Student: The target is glutathione S-transferase from Isoptericola.

Target sequence: MPTIWHLTDPDTWTQAQVRGVFSESTRGASIEQVGFLHGSYADQLALVTSFVYGDVTGPMVALGIDPVLLLARGLEVREEPGDPDDRTHFPHVHGGDLPLDVITKVIPVTVTDGVLGGWALSRGPGD

Starting binder: ALSEEEREEIRRLRREVLRLMHELFQLMLELARKSGGSPPRELYEAYWYAMFSFQKFIEEFEAAQ

Predicted complex (target, then binder):
């Protein structure tokens, strides 16, 4: 099962480590507000960056989520549409906030006007 | 084909629209919270649909050039 990636800002990741759970669904909205966490596969992350963070420049963090650990913690991955045309499906994580131990990879990346940098060179085996 | 100057102008305007859409969405979340209810999933879904559709129309225009 492929790693599920989630792009977030460094402050959000720092606060999640202090709190002991990760609660962001996507930019500026919580899992509680949205009903699931927005994820992407490795080859979808650049597209998501351009669409969701198209106005952003700065350092960011790509979080790698292990779907086997998600299932062990009672969370569920659903393949759901992420665009208006229902053509592209993305992994959405349902079931609540993420315990931190399901986040097994933390990759620093850069975003420049919505363009993801440092991604292909930073991915580990199994992506 | 678009000139580089034309492409930069589209990128600049896209960034400004995205920034304003995000600011408006954040305000709408706060206003819904103050009225004693959490924003429903429907509010978020509407924002996501609008933002995604806006960016797709730009992408399709550029691809056609």
């Amino acid at each position: 099962m492929p790693t599920i990636w989630h792009l977030t800002d460094p402050d959000t990741w720092t606060q999640a480590q202090v709190r002991g759970v990760f609660s962001e669904s996507t930019r500026g909205a919580s899992i509680e507000q949205v009903g699931f966490l927005h994820g992407s596969y490795a080859d979808q992350l650049a597209l998501v960056t351009s669409f969701v963070y198209g106005d952003v420049t700065g350092p960011m963090v790509a979080l790698g989520i292990d779907p086997v650990l998600l299932l062990a913690r009672g969370l569920e991955v659903r393949e759901e549409p992420g665009d208006p045309d229902d053509r592209t499906h993305f992994p959405h994580v349902h079931g609540g906030d993420l315990p931190l131990d399901v986040i097994t990879k933390v990759i620093p990346v850069t975003v420049t006007d919505g363009v993801l940098g440092g991604w292909a060179l930073s991915r580990g085996p199994g992506d | 084909a678009l000139s580089e100057e034309e492409r930069e102008e589209i990128r600049r305007l896209r960034r400004e629209v995205l920034r304003l859409m995000h600011e408006l969405f954040q305000l709408m979340l706060e206003l819904a919270r103050k009225s004693g209810g959490s924003p429903p999933r429907e509010l978020y879904e509407a924002y996501w649909y609008a933002m995604f559709s806006f960016q797709k129309f730009i992408e399709e225009f550029e691809a056609a050039q």

Tutor: All structures here are model-generated, and the effects on binding are predicted from them, not measured.

Student: The first step swaps the binder's Trp48 to Phe. What happens?

Tutor: It is computed to be strongly unfavorable. Trp48, in helix 2, rests against the target's His38 and Val52 and hydrogen-bonds to the backbone of Gly82. Phe is smaller and lacks the ring NH for that bond, which may be why the variant finds no reliable placement.

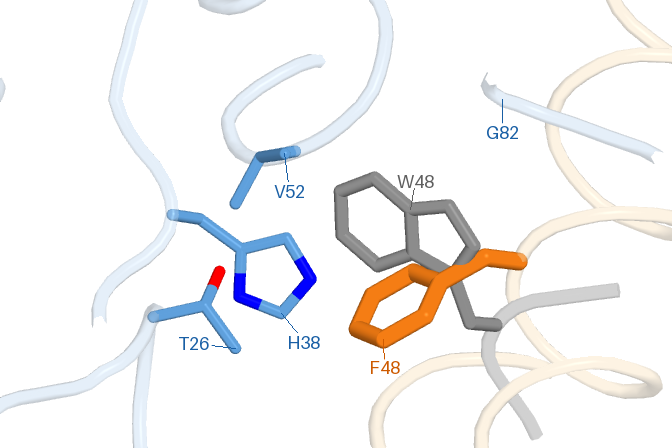
Trp48 to Phe near the target's His38, Val52 and Gly82, with the old side chain gray, the new one orange and target residues blue. Only one of the repeated predictions is pictured each time, with dashes for its possible hydrogen bonds; a bond that most other predictions lack is treated as absent in the text.

Student: What about Arg15 to Asn together with Glu59 to Gln?

Tutor: The pair is computed to be unfavorable. Arg15, in helix 1, touches the target's Asp55 and forms a salt bridge with Asp113, while Glu59 lies against the target's Phe51. The variant's position is uncertain. Short, neutral Asn cannot keep the salt bridge, but either swap could be responsible.

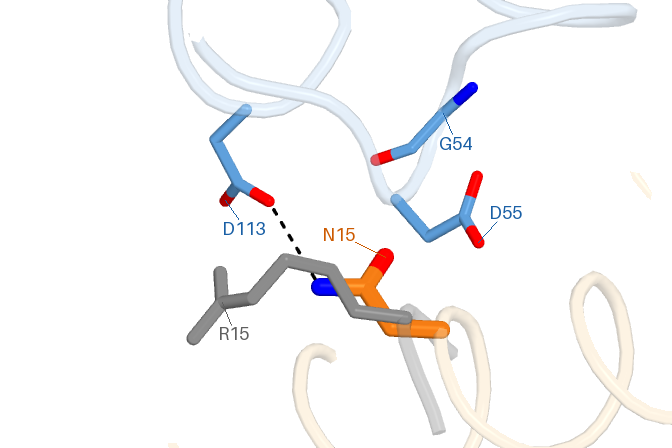
Arg15 to Asn beside the target's Gly54, Asp55 and Asp113.

Student: And Phe52 to Arg, in helix 2?

Tutor: That is computed to be strongly favorable, and it becomes the working design. Phe lay against the target's Phe51, Gly82 and Asp83. Arg keeps the Phe51 contact and adds a salt bridge to Asp86, so a long, positive side chain appears to suit this acidic loop. The binder also shifts: its Tyr44 gains the target's Phe36 and Gly82, and its Arg41 leaves Val34.

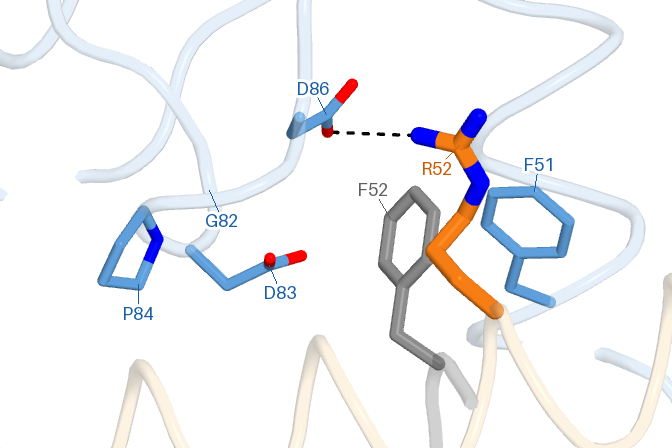
Phe52 to Arg near the target's Phe51, Asp83 and Asp86.

Student: With Arg52 in place, how does Arg41 to Ile fare?

Tutor: It is computed to be very unfavorable. Arg41, early in helix 2, now leans on the target's Phe36 and pairs with Glu80. Ile keeps the ring contact but cannot form the salt bridge, and the binder's Tyr44 loses its hydrogen bond to His38. Hydrophobic contact alone seems insufficient here.

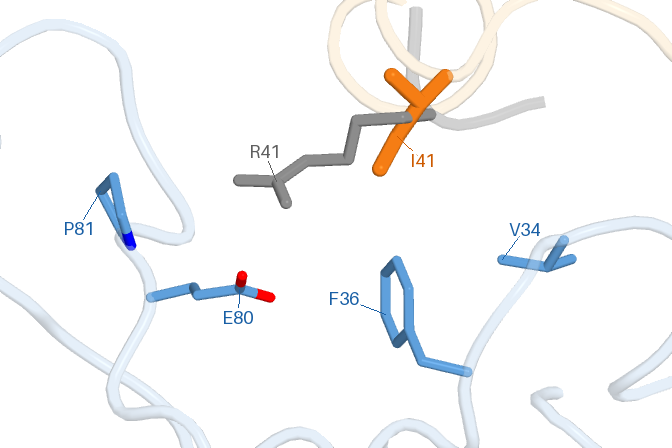
Arg41 to Ile beside the target's Phe36 and Glu80.

Student: Next comes Arg33 to Ala, in helix 1.

Tutor: This swap is computed to be strongly unfavorable. Arg33 has no steady contact with the target, yet the variant cannot be placed with confidence. The contacts do not explain the result.

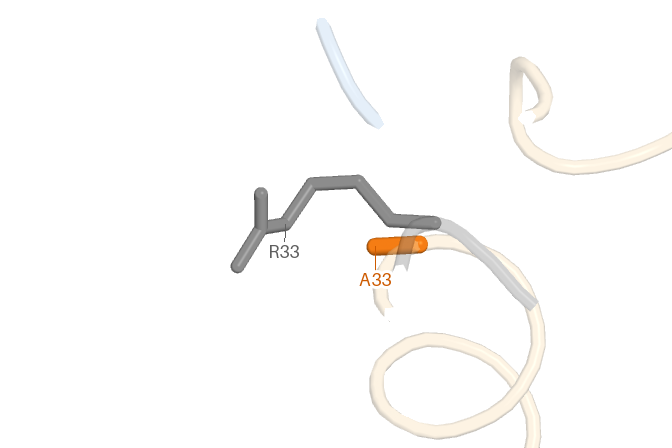
Arg33 to Ala, with no target residue near enough to draw.

Student: Suppose we combine Leu29 to Phe with Trp48 to Ser?

Tutor: Together they are computed to be highly unfavorable, with no dependable bound arrangement. Leu29, in helix 1, only grazes the target's Ala29, Gln33 and Val34. Trp48 now sits among His38, Phe51, Gly82, Asp83 and Phe90 and hydrogen-bonds to Asp86. Little Ser would probably leave that space empty, though Phe29 may contribute too.

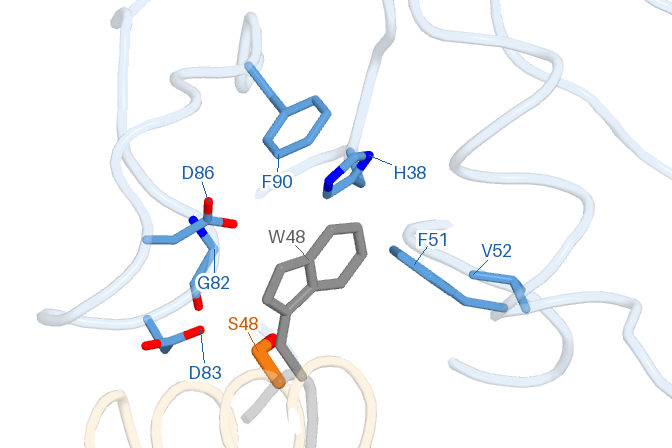
Trp48 to Ser, laid onto the earlier pose, among the target's His38, Phe51, Asp86 and Phe90.

Student: How about Leu18 to Phe with Phe25 to Trp, both in helix 1?

Tutor: The combination is computed to be strongly unfavorable. Leu18 touches the target's Gly54, and Phe25 brushes Thr26, Ala29 and Val34. Both swaps add bulk, so crowding is plausible, but the variant's placement is too uncertain to show it.

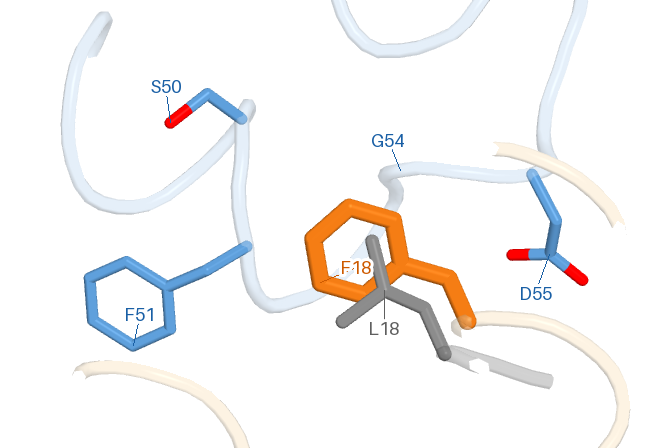
Leu18 to Phe near the target's Phe51, Gly54 and Asp55.

Student: And Leu18 to Met by itself?

Tutor: Met is computed to be very unfavorable. It keeps the target's Gly54 and even reaches Phe51, but elsewhere the binder's Tyr44 loses His38 and Gly82, and Pro40 loses Val34. Leu's compact, branched shape may seat the binder better than a longer side chain does.

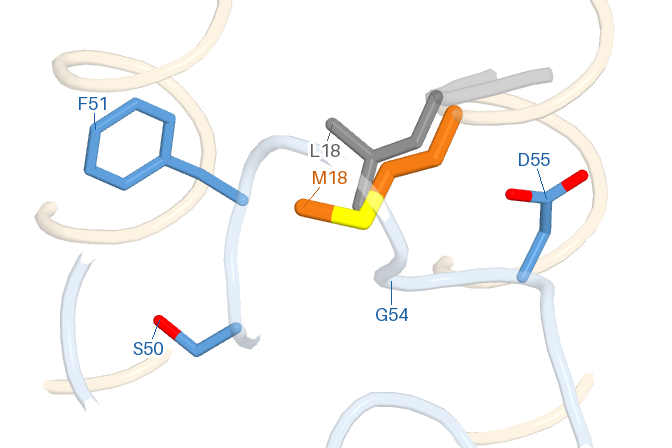
Leu18 to Met beside the target's Phe51 and Gly54.

Student: What do Gly37 to Pro and Pro40 to Gly do together?

Tutor: They are computed to be favorable, and both join the working design. Position 37, in the loop between the helices, makes no lasting target contact either way. Pro40, at the start of helix 2, rested on the target's Gln33 and Val34, whereas Gly40 forms a backbone-to-backbone hydrogen bond with Gln33. Unlike Pro, Gly has a backbone NH to offer, and Pro37 might stiffen the loop, but their effects cannot be separated.

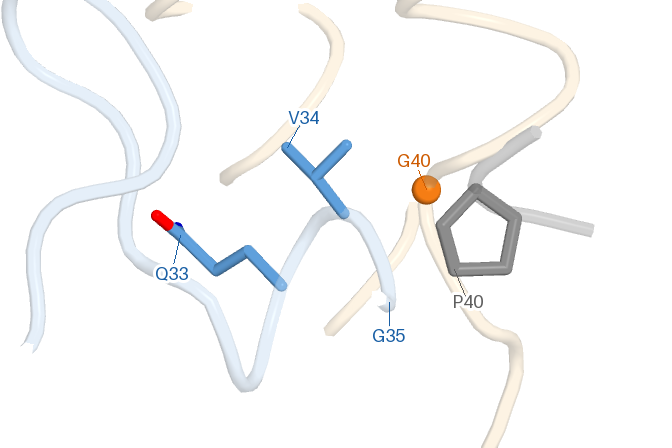
Pro40 to Gly next to the target's Gln33, Val34 and Gly35.

Student: Now Tyr47 to Trp, in helix 2?

Tutor: This is computed to be favorable and is carried forward. Tyr had no steady partner, while the larger Trp ring reaches the target's Thr26, probably covering unused surface. The binder's Tyr49 also gains Asp85 and its Gln55 bonds to Ser50, although Arg52 gives up a salt bridge with Asp83 and Gln26 a hydrogen bond to Gly28.

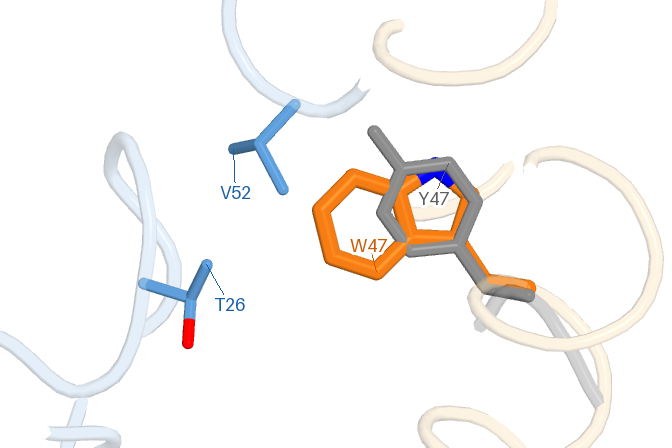
Tyr47 to Trp near the target's Thr26 and Val52.

Student: What follows from Tyr44 to Met plus Trp48 to Phe?

Tutor: That pairing is computed to be strongly unfavorable. Tyr44 lay against the target's Thr26, Val34 and Phe36 and hydrogen-bonded to His38, while Trp48 filled the neighboring pocket and bonded to Asp86. The binder moves, and neither replacement holds a steady contact. These two polar aromatics appear to anchor helix 2, though this step cannot divide the blame.

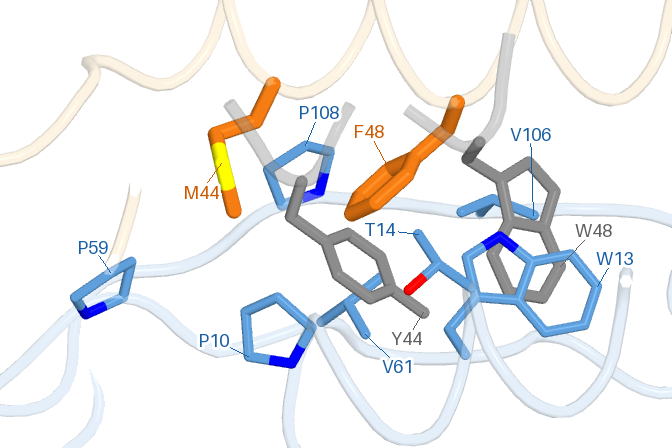
Tyr44 to Met and Trp48 to Phe, with the old binder laid onto the new pose and the target's Pro10, Trp13, Val61 and Val106 among the residues drawn.

Student: And Arg33 to Ala combined with Met51 to Ala?

Tutor: The two are computed to be favorable, so the working design takes both. Position 33 still has no steady target contact. Met51, in helix 2, pressed on the target's Phe51 and Val52, and Ala only skims Phe51. Meanwhile the binder's Trp47 reaches Val52, Arg52 regains its Asp83 salt bridge and Arg14 bonds to the backbone of Asp113, though Gln55 loses Ser50. Trimming Met may make room for Trp47. Ala33 alone fared badly in an earlier design, so context seems to matter, and neither swap can claim sole credit.

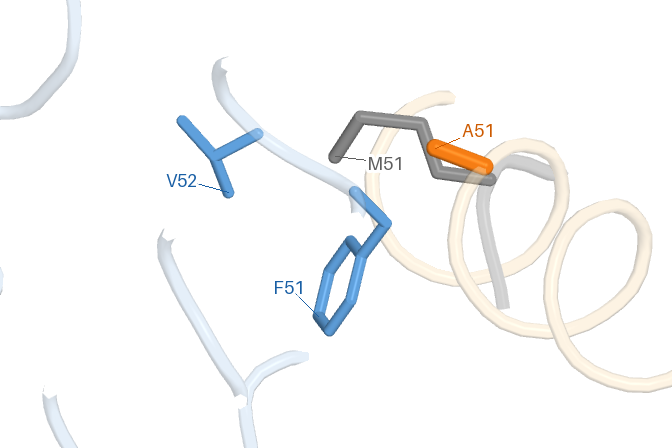
Met51 to Ala facing the target's Phe51 and Val52.

Student: How does Gln26 to Tyr turn out?

Tutor: It is computed to be highly unfavorable. Gln26, in helix 1, lightly touches the target's loop at Arg27, Gly28 and Ala29. A rigid ring may be too bulky there, but no trustworthy pose emerges to confirm that.

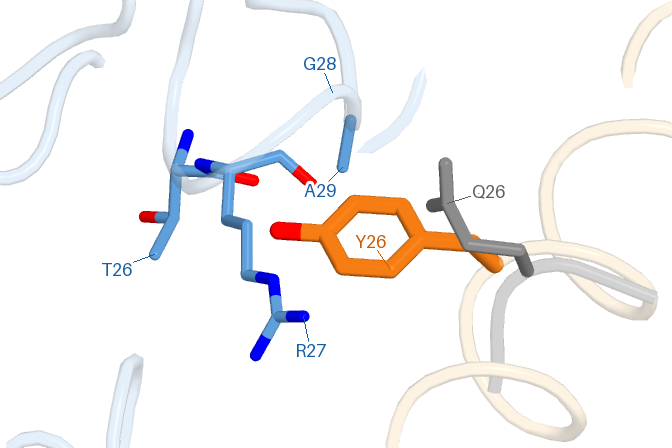
Gln26 to Tyr, laid onto the earlier pose, by the target's loop from Thr26 to Ala29.

Student: And Gln26 to Leu?

Tutor: Leu is computed to be about neutral, so Gln stays. Leu settles against the target's Gly28 and Ala29. The binder's Trp48 trades its bond to Asp86 for one to the Gly82 backbone, and Tyr49 gains Pro84 as Glu45 loses Asp83 and Pro84. The gains and losses seem to cancel.

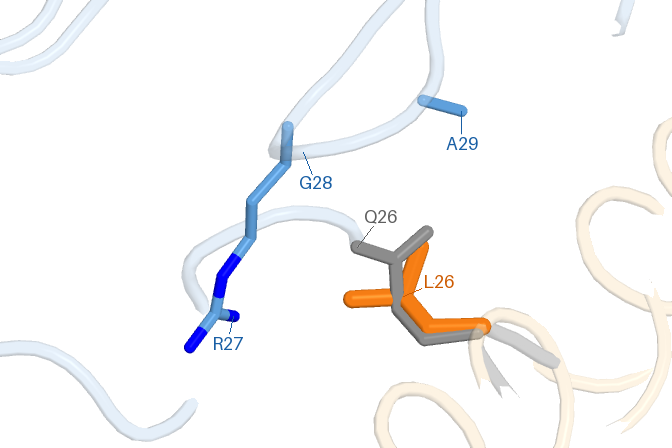
Gln26 to Leu beside the target's Arg27, Gly28 and Ala29.

Student: What if Gln26 to Leu comes with Tyr44 to Met?

Tutor: That version is computed to be strongly unfavorable, and its placement is unreliable. Leu26 alone made little difference, which points to Met44. Tyr44 hydrogen-bonds to the target's Thr26 and touches Val34, Phe36 and Gly82, and Met has neither its flat ring nor its hydroxyl.

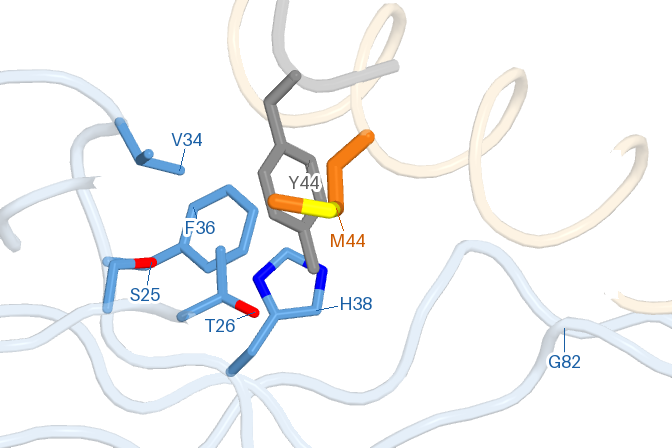
Tyr44 to Met among the target's Thr26, Val34, Phe36 and Gly82.

Student: And Tyr44 to Gly with Glu45 to Lys?

Tutor: These are computed to be very unfavorable, leaving no convincing bound pose. Gly removes all of Tyr44's side-chain contacts and may loosen helix 2. Lys reverses the charge of Glu45, which lay against the target's Asp83 and Pro84. Losing Tyr would fit the earlier steps, but Lys is never tested alone.

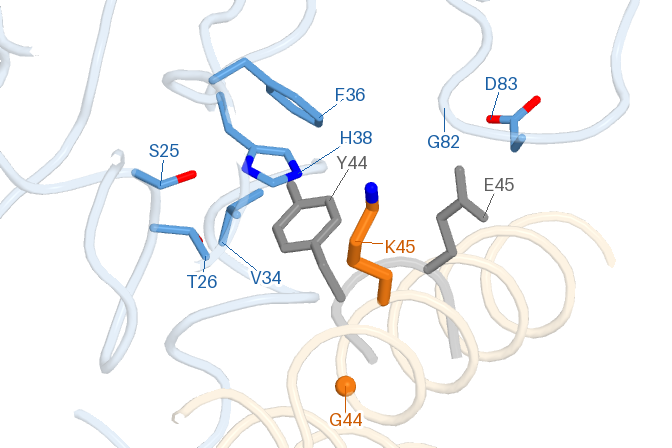
Tyr44 to Gly and Glu45 to Lys near the target's Thr26, Phe36, Gly82 and Asp83.

Student: Which design comes out best overall?

Tutor: The one carrying Arg33 to Ala, Gly37 to Pro, Pro40 to Gly, Tyr47 to Trp, Met51 to Ala and Phe52 to Arg. It is computed to be far more favorable than the start, with a confidently modelled interface.

Its sequence: ALSEEEREEIRRLRREVLRLMHELFQLMLELAAKSGPSPGRELYEAWWYAARSFQKFIEEFEAAQ

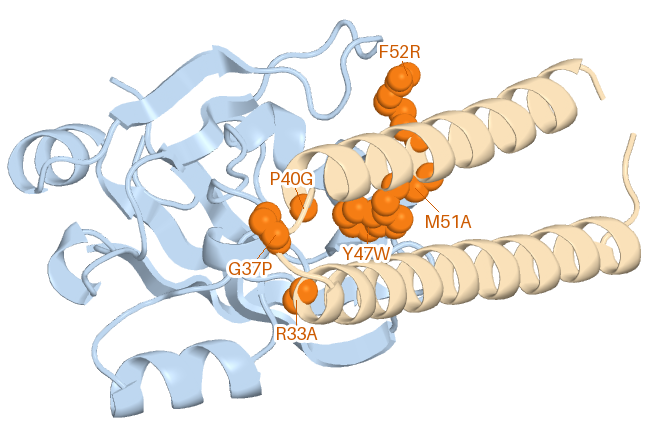
The final complex, with the target pale blue, the binder pale orange and side chains that differ from the start as orange spheres.

Student: So what does this target want from a binder?

Tutor: The predictions favor large aromatics along helix 2: Trp48 in the pocket lined by the target's His38, Phe51 and Phe90, Tyr44 against Thr26, Val34 and Phe36, and Trp47 over Thr26 and Val52. Tyr44 and Trp48 supply hydrogen bonds as well. Around them, the predictions favor arginines facing the target's acids: Arg52 with Asp83 and Asp86, Arg41 with Glu80, and probably Arg15 with Asp113. Ala51 with Ala33, and Gly40 with Pro37, are supported only as pairs. The swaps predicted to be best avoided shrink Tyr44 or Trp48, trade Arg41 for a hydrophobic residue, lengthen Leu18, or put a bulky ring at position 26.